Target, thymidylate synthase from Phyllobacteriaceae: MQQRVYAVASKDIVFESFDGEAVVLDLSSGKYFGFSDSGSRVWQALSSGVATEALVGAAAGAAKTSLADLESFVARLLDFGLLAPAETPAQPLSGELSAALAASNEPLKVDVHDDLADLIIVDPIHEVEEPLGWPAVKQA

Starting binder, a nanobody of 116 residues: QLQLVESGGGLVQAGGSMRLSCAASGTLAFYIIGWHRQAPGKQRELVAKINPLNAAYDDSVKGRFTISRDNTKNTVYLQMNSLKVEDTAVYYCAASRIINSKTGYWGQGTQVTVSS

The predicted pose of the binder on its target:
Amino acid sequence: MQQRVYAVASKDIVFESFDGEAVVLDLSSGKYFGFSDSGSRVWQALSSGVATEALVGAAAGAAKTSLADLESFVARLLDFGLLAPAETPAQPLSGELSAALAASNEPLKVDVHDDLADLIIVDPIHEVEEPLGWPAVKQA
Amino acid sequence: QLQLVESGGGLVQAGGSMRLSCAASGTLAFYIIGWHRQAPGKQRELVAKINPLNAAYDDSVKGRFTISRDNTKNTVYLQMNSLKVEDTAVYYCAASRIINSKTGYWGQGTQVTVSS
Repeated sequence: MQQRVYAVASKDIVFESFDGEAVVLDLSSGKYFGFSDSGSRVWQALSSGVATEALVGAAAGAAKTSLADLESFVARLLDFGLLAPAETPAQPLSGELSAALAASNEPLKVDVHDDLADLIIVDPIHEVEEPLGWPAVKQA
Repeated sequence: QLQLVESGGGLVQAGGSMRLSCAASGTLAFYIIGWHRQAPGKQRELVAKINPLNAAYDDSVKGRFTISRDNTKNTVYLQMNSLKVEDTAVYYCAASRIINSKTGYWGQGTQVTVSS
């Protein structure tokens, strides 16, 4: 049985989960990455050492994700430099992650955002009116 | 849930300096941190913000205030120099997630009073 295992590509790749949604930040570039619900679950599994092949069964439980979709998604993560191939033993897929994948109705998706560095450099603070979870600075 | 606690406020003479601290209960790597202030009878306004890469300042404080972060202590600082009576306000620390930014957190605030 072929088992393709990955690891987080370097110490510059940091990530966290917020209400089940994964956010990944590449400290070397300042780029950050958001995921669809299923993408977040696949990221959590792959970054912890679960083999790609173990996810086909879990995703197929939702009838939304094929091996081809998983391979395309992994290829994007490799192209972004977020994961690298690893020779470590495969880790088991947890029951919680398996259930979350089975319940997801979203396609696998990862988005890249690099506007944060541009925003600070070119966007003065007094125009921050975005819904950032704090009161906007407004001129009366 | 991220918790924020401000400290370092108090009474200072005009022309003086003061450093505020915002201690967080967890990592700040995925947040934009802002110092806001609210003077009596005025709206709360953002005076400085910082993310993992860069900082930005309101024009009224540029050159006098410096925001910085210490990731090992999960703390953000606001160094305030050349203080003016107009800087008198309650200062609040706020955090907003870098992505999916509809979630944010506020500290309870610390009073800064600048006397002439």

The target site combines strands carrying Phe18, Glu21, Val23, Leu25 and Tyr32 with loops rich in nonpolar residues, among them Leu27, Leu116, Leu119, Ile121, Pro124 and Trp134. All structures and binding outcomes here are computed, and none has been measured in an experiment.

Residues are numbered sequentially along each chain, not by an antibody scheme. Each step makes substitutions in the parent, the best binder so far. The first parent is the starting nanobody, which has no reliably predicted position on the target.

## Step 1: position 49 in CDR2

A colleague expects Lys49Phe to bind more poorly than the parent. Does the prediction agree?

Result: Yes, predicted binding is poorer. An aromatic ring replaces a flexible, positive side chain, but neither design docks convincingly, so contacts cannot explain the loss.

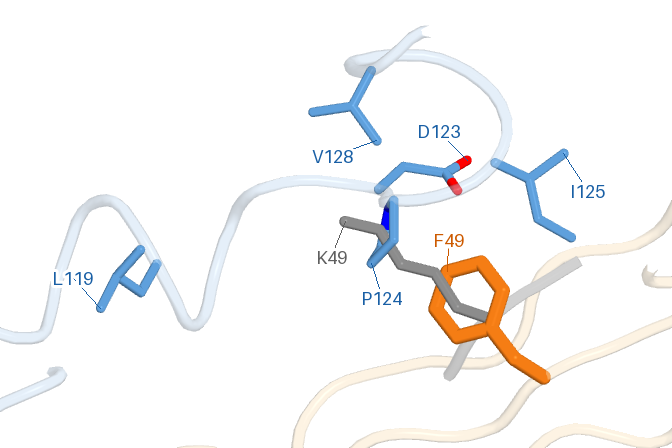
Lys49Phe, with the old side chain gray, the new one orange, and target residues including Leu119, Asp123 and Pro124 blue. Here and below, any dashes link polar atoms that lie close in one sampled model; the discussion ignores those that don't recur across predictions.

## Step 2: position 51 in CDR2

Would Asn51Tyr be expected to weaken binding or strengthen it?

Result: Weaken it, the prediction says. A small amide becomes a bulky phenol, and with the binder's placement still uncertain, the cause is unknown.

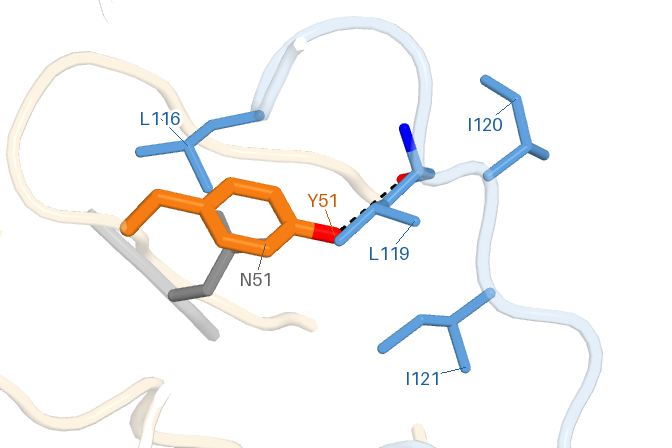
Asn51Tyr with target Leu116, Leu119, Ile120 and Ile121.

## Step 3: positions 33 and 101

Could Ile33Gln with Ser101Ile cost the binder some of its predicted grip?

Result: Yes, the modelled grip loosens. CDR1 gains a polar amide and CDR3 trades a hydroxyl for hydrocarbon. There are no trustworthy contacts to interpret, and the two effects cannot be separated.

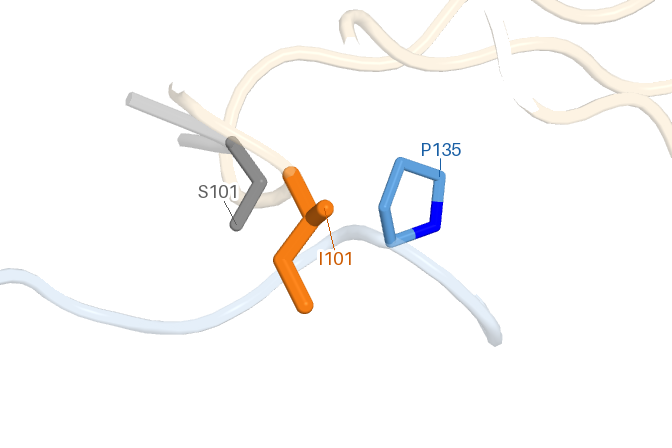
Ser101Ile with target Pro135, the old binder overlaid on the new pose.

## Step 4: position 99 in CDR3

True or false: Ile99Gly boosts predicted affinity.

Result: True, predicted affinity rises greatly. The binder now adopts a credible pose, yet Gly99 only grazes target Tyr32. The benefit is probably indirect: removing a branched side chain may relieve crowding or let CDR3 bend to fit. Ile99Gly is carried forward in the new parent.

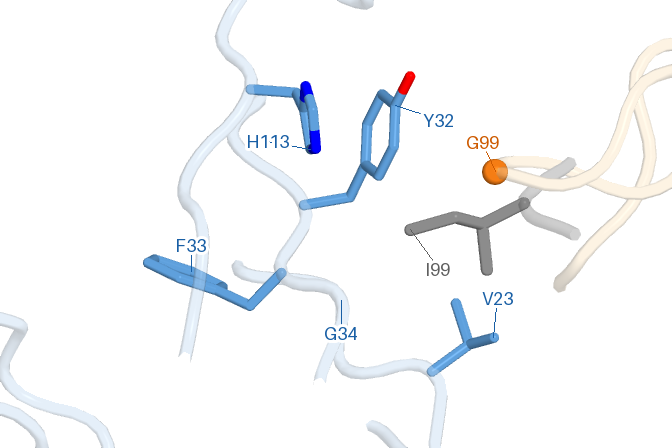
Ile99Gly with target Val23, Tyr32, Phe33, Gly34 and His113.

## Step 5: position 104 in CDR3

Does Gly104Glu improve modelled binding?

Result: No, it is a predicted regression. Gly104 brushes target Pro135, and glutamate makes only marginal contact with that proline and Trp134. The binder shifts, gaining CDR2 packing on target Ala117 and Ile121, but its Ile32 and Lys49 leave target Trp134 and its Arg44 leaves target Val137. A larger, charged residue may be awkward beside this nonpolar loop.

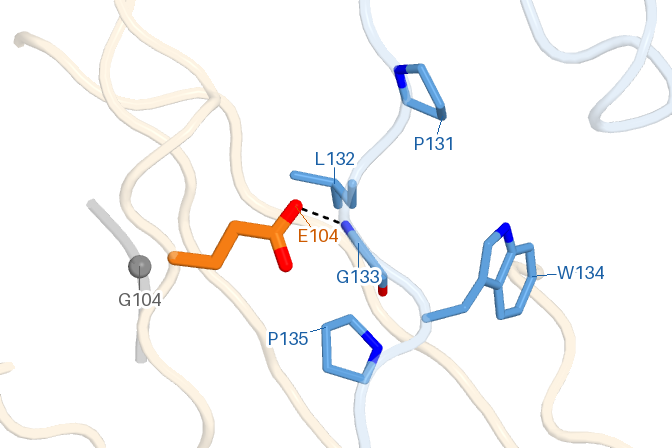
Gly104Glu with the target stretch from Pro131 to Pro135.

## Step 6: position 98 in CDR3

Is Ile98Leu harmful or helpful to the modelled complex?

Result: Neither; it is predicted to be roughly neutral. Isoleucine rests against target Leu25, Tyr32 and Leu116, while leucine keeps only Tyr32. Binder Pro52 picks up the two target leucines, which may compensate. The parent keeps Ile98.

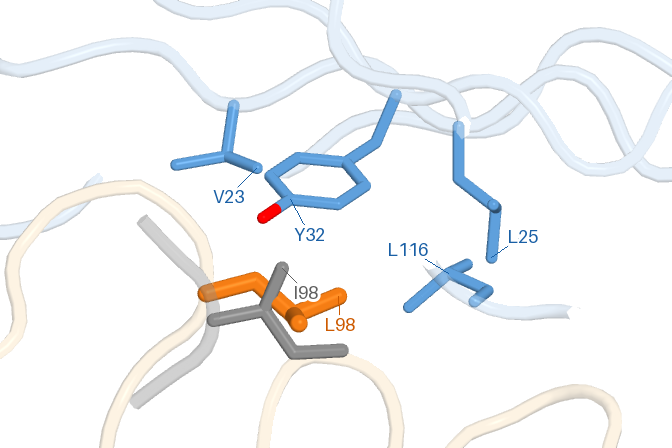
Ile98Leu with target Val23, Leu25, Tyr32 and Leu116.

## Step 7: position 53 in CDR2

A colleague suspects that Leu53Gln lowers predicted affinity. Is that so?

Result: Yes, predicted affinity falls steeply. Leu53 nestles among target Leu27, Gly30 and Leu116. Glutamine hydrogen-bonds to the Leu27 backbone but packs only against Leu116, and binder Gln43 loses target Ile125. The new bond apparently cannot repay the lost hydrophobic contact.

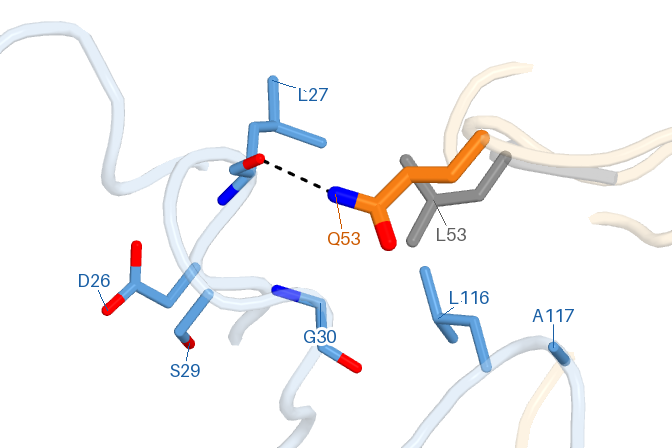
Leu53Gln with target Leu27, Gly30, Leu116 and their neighbours.

## Step 8: positions 53 and 102

Would Leu53Gln with Lys102Arg make computed binding weaker or stronger?

Result: Much weaker, by prediction. Gln53 bonds to the backbone of target Leu27 and Gly30 but gives up Leu116. In CDR3, Lys102 skims target Glu130, whereas arginine finds no lasting partner. The pose moves, breaking the salt bridge from binder Lys49 to target Glu127. Step 7 suggests that Leu53Gln alone could account for the drop.

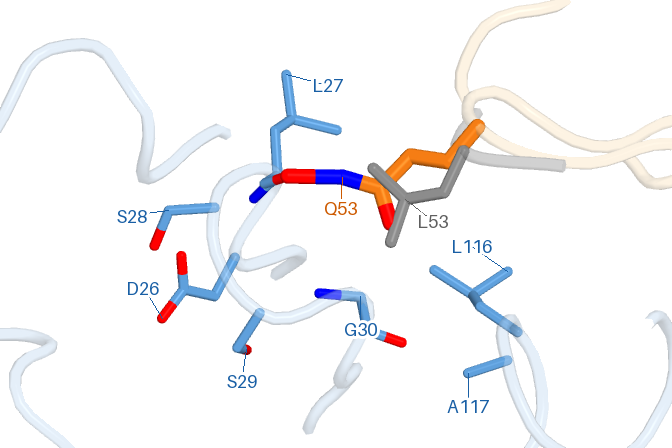
Leu53Gln with target Asp26 through Gly30, Leu116 and Ala117.

## Step 9: position 51 in CDR2

Could Asn51Asp loosen the binder's modelled hold?

Result: Yes, the predicted hold loosens greatly. Asn51 lies against target Leu116 and Leu119 and hydrogen-bonds to the Leu116 backbone. Aspartate retains only the Leu116 packing. Binder Lys49, Asn54 and Ala56 also lose contacts, although its Trp106 gains a bond to the backbone of target Ala136. The likely problem is that aspartate lacks the amide's hydrogen-bond donor and puts a charge beside leucines.

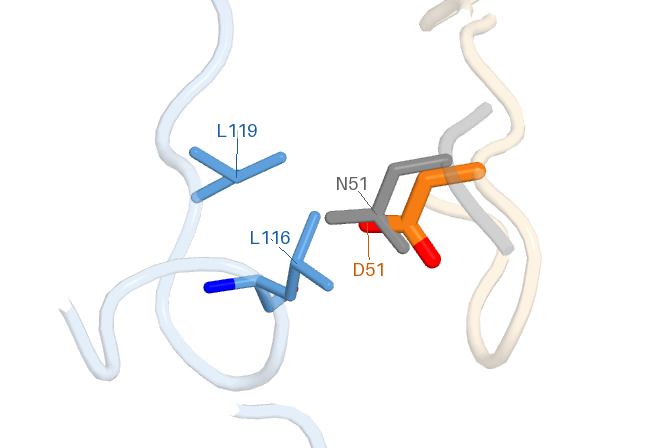
Asn51Asp with target Leu116 and Leu119.

## Step 10: position 96 in CDR3

True or false: Ser96Ile raises computed affinity.

Result: False; computed affinity goes down. Both residues sit against target Gly133 and Trp134, but only serine hydrogen-bonds to the Gly133 backbone. Binder Leu46 also loses target Ile121, and binder Lys49 loses target Leu119 and Ile120. A small hydroxyl seems to suit this spot better than branched bulk.

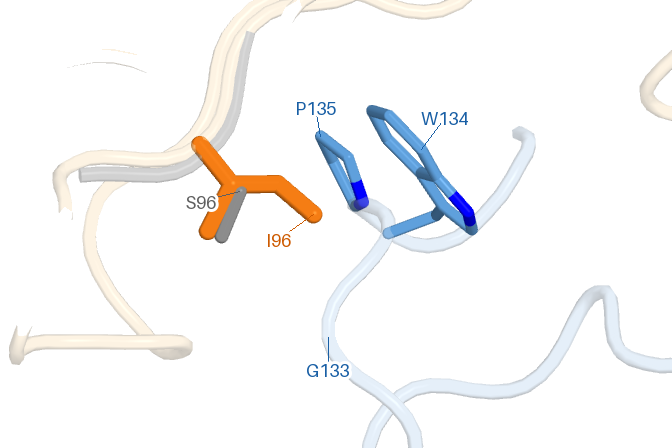
Ser96Ile with target Gly133, Trp134 and Pro135.

## Step 11: position 55 in CDR2

Is Ala55Thr an improvement in predicted binding?

Result: No, predicted binding declines. Alanine lightly touches target Leu119, while threonine has no consistent contact. Binder Ile32 gains that leucine, but binder Lys49 loses its bond to the target Ile120 backbone and its salt bridge with Glu127. The larger residue may disturb how CDR2 sits.

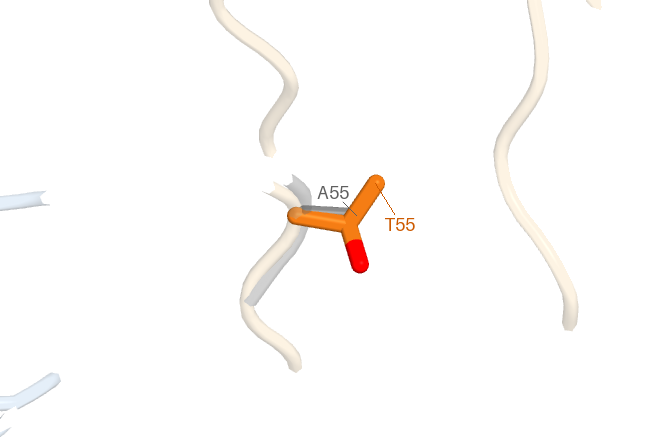
Ala55Thr, with the old binder overlaid on the new pose and no target residue near enough to draw.

## Step 12: positions 53 and 104

Does pairing Leu53Gln with Gly104Glu harm or help the predicted complex?

Result: It is predicted to do severe harm. The parent's Leu53 fits against target Leu27, Gly30 and Leu116, and its Gly104 grazes Pro135, but the variant cannot be placed reliably at all. Each substitution is unfavorable alone, so their penalties plausibly combine.

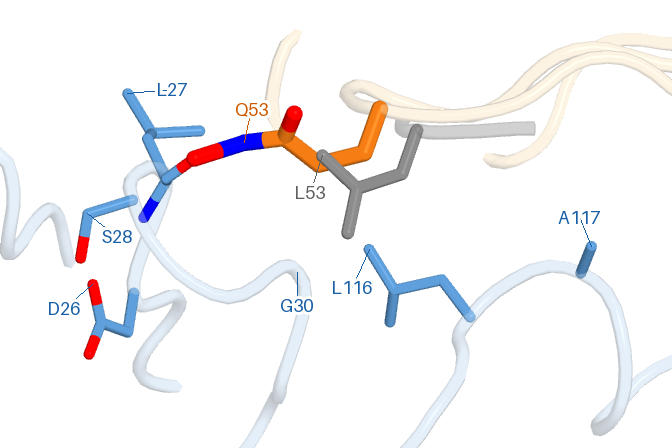
Leu53Gln with target residues including Leu27, Gly30 and Leu116.

## Step 13: positions 29 and 102

A colleague expects Ala29Ile with Lys102Arg to bind more poorly than the parent. Is that borne out?

Result: No, it is predicted to bind more strongly. In CDR1, Ala29 just reaches target Leu25, and isoleucine extends this light contact to Val14 and Leu27. Arg102 loses lysine's faint contact with target Glu130. Better coverage of the nonpolar patch is a plausible reason, but neither substitution is tested alone. Both join Ile99Gly in the new parent.

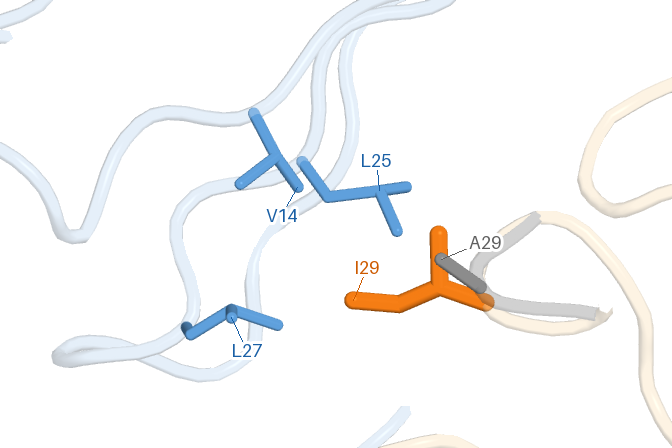
Ala29Ile with target Val14, Leu25 and Leu27.

## Step 14: positions 54 and 97

Should Asn54Gln with Arg97Phe give weaker or stronger predicted binding?

Result: Far weaker, as modelled. In CDR2, Gln54 rests on target Ala117 and Ile120 but lacks asparagine's bond to the Ala117 backbone. In CDR3, Phe97 preserves arginine's packing against target Phe18 and Val23 but cannot form its salt bridge with Glu21. The binder moves, making new nonpolar contacts while its Leu46 leaves target Ile121 and Pro124. Either lost polar link could contribute.

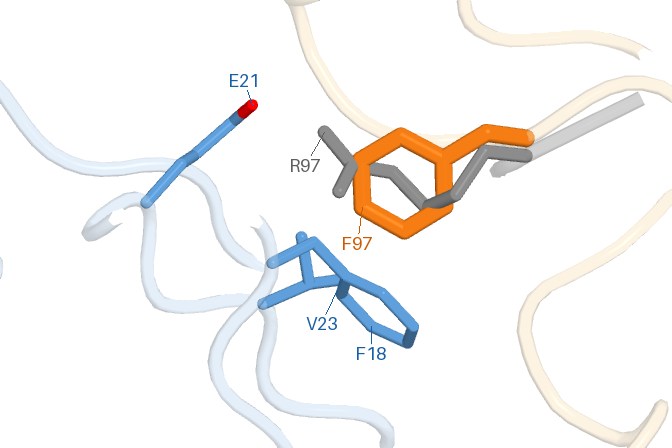
Arg97Phe with target Phe18, Glu21 and Val23.

## Step 15: positions 99 and 100 in CDR3

Could Gly99Thr with Asn100Ile cost the binder some predicted grip?

Result: Yes, much of the modelled grip is lost. The original residues hardly meet the target, whereas Thr99 packs against target Glu21 and Val23, and Ile100 meets target Gly34 and bonds through its backbone to Glu21. However, binder Arg97 loses its salt bridge to that glutamate, and binder Ile98 loses target Leu25. As in step 4, branching at position 99 may distort the loop, though Asn100Ile could also be responsible.

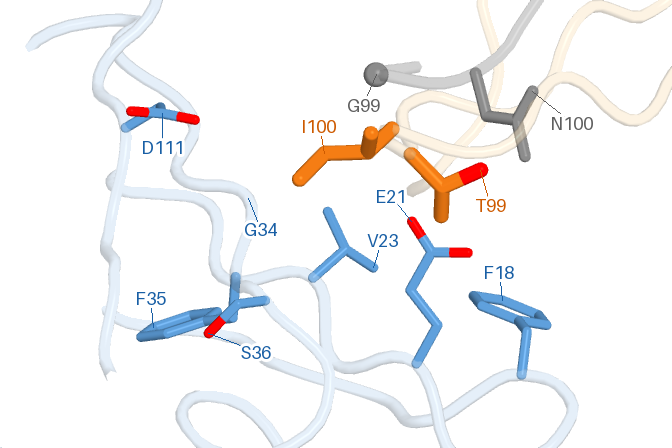
Gly99Thr and Asn100Ile with target residues including Glu21, Val23 and Gly34.

## Step 16: positions 32 and 104

Does Ile32Pro with Gly104Glu improve computed binding?

Result: No, a large regression is predicted. Ile32 in CDR1 lies against target Leu132 and Trp134, and proline keeps neither contact. Position 104 exchanges a glancing contact with target Pro135 for one with Ala136. The pose changes, and binder His36 and Arg44 lose target Trp134 and Val137, respectively. Proline may strain the backbone, but Gly104Glu is already unfavorable alone.

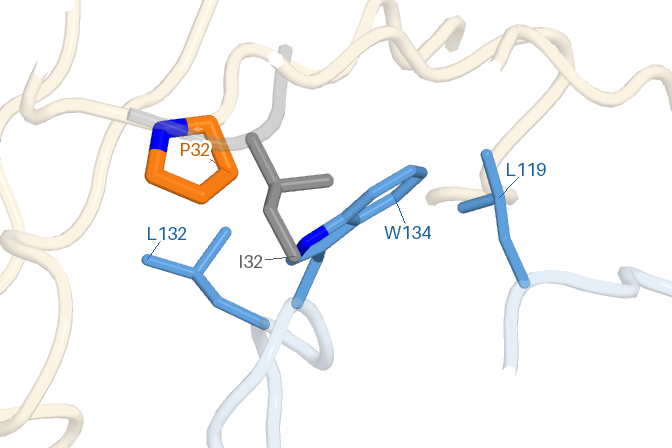
Ile32Pro with target Leu119, Leu132 and Trp134.

## Step 17: position 55 in CDR2

Is Ala55Leu expected to be harmful or helpful?

Result: Very harmful, according to the prediction. Leucine loses alanine's light touch on target Leu119 and finds no stable replacement. The binder shifts, and its Leu46 loses packing with target Ile121 and Pro124, along with the backbone bond to Pro124. Together with step 11, this suggests that the position needs a small residue.

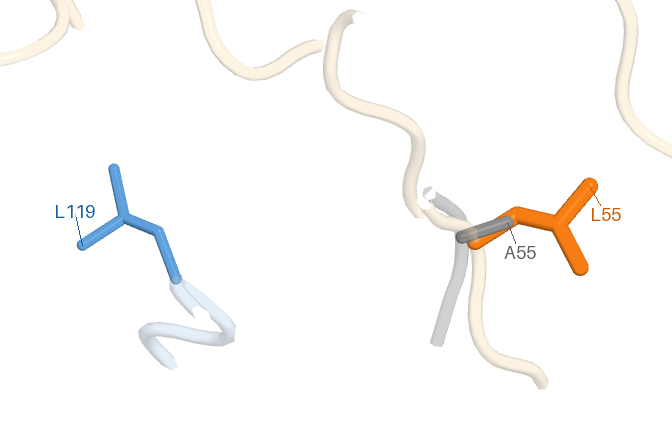
Ala55Leu with target Leu119.

## Step 18: positions 101 and 104 in CDR3

True or false: Ser101Thr with Gly104Phe increases predicted affinity.

Result: False; predicted affinity decreases. Ser101 fits against target Pro131, Leu132 and Gly133, while threonine holds none of them. Phe104 reaches target Val137, where glycine only grazed Pro135. In the altered pose, binder Ile32, His36 and Arg44 lose target Leu132, Trp134 and Val137, respectively. Added bulk at either position may displace the binder from this loop.

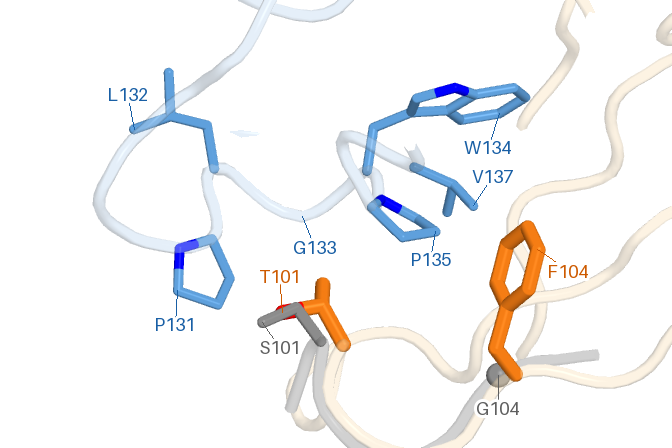
Ser101Thr and Gly104Phe with target Pro131 through Pro135 and Val137.

## What the target wants

The best design carries Ala29Ile, Ile99Gly and Lys102Arg. It is predicted to bind far better than the start, with moderate confidence in the modelled interface.

Final sequence: QLQLVESGGGLVQAGGSMRLSCAASGTLIFYIIGWHRQAPGKQRELVAKINPLNAAYDDSVKGRFTISRDNTKNTVYLQMNSLKVEDTAVYYCAASRIGNSRTGYWGQGTQVTVSS

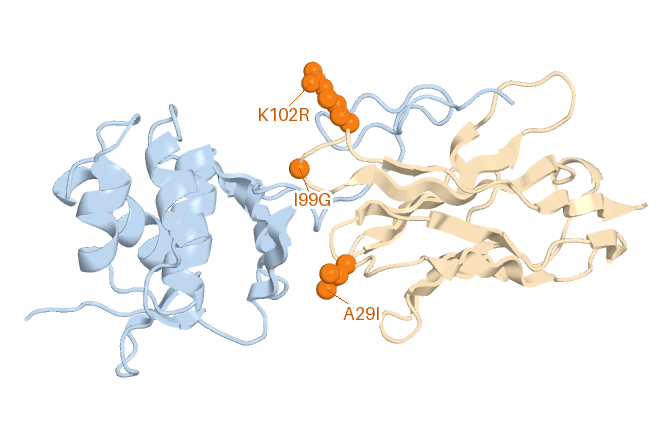
The final complex, with the target pale blue, the binder pale orange and side chains that differ from the start as orange spheres.

The predictions favor nonpolar coverage of the target's strands and nearby leucines. Binder Phe30 spans target Val14, Phe18 and Leu25, binder Ile98 covers Leu25, Tyr32 and Leu116, and binder Leu53 bridges Leu27 and Leu116. Leucine is tolerated at position 98. Target Trp134 is surrounded by binder Ile32, His36, Leu46, Lys49, Ala94 and Ser96, so the framework shares the interface with the CDRs.

They also favor well-placed polar groups. The short amides of binder Asn51 and Asn54 bond to the target backbone at Leu116 and Ala117, and the hydroxyl of binder Ser96 does so at Gly133. The long, positive side chains of binder Lys49 and Arg97 pair with target Glu127 and Glu21.

Finally, they favor small residues at some binder positions that scarcely touch the target: glycine at 99 above all, alanine at 55 and glycine at 104. They argue against enlarging these residues, making position 53 polar, putting a negative charge at 51, or trading established hydrogen bonds and salt bridges for extra hydrophobic bulk.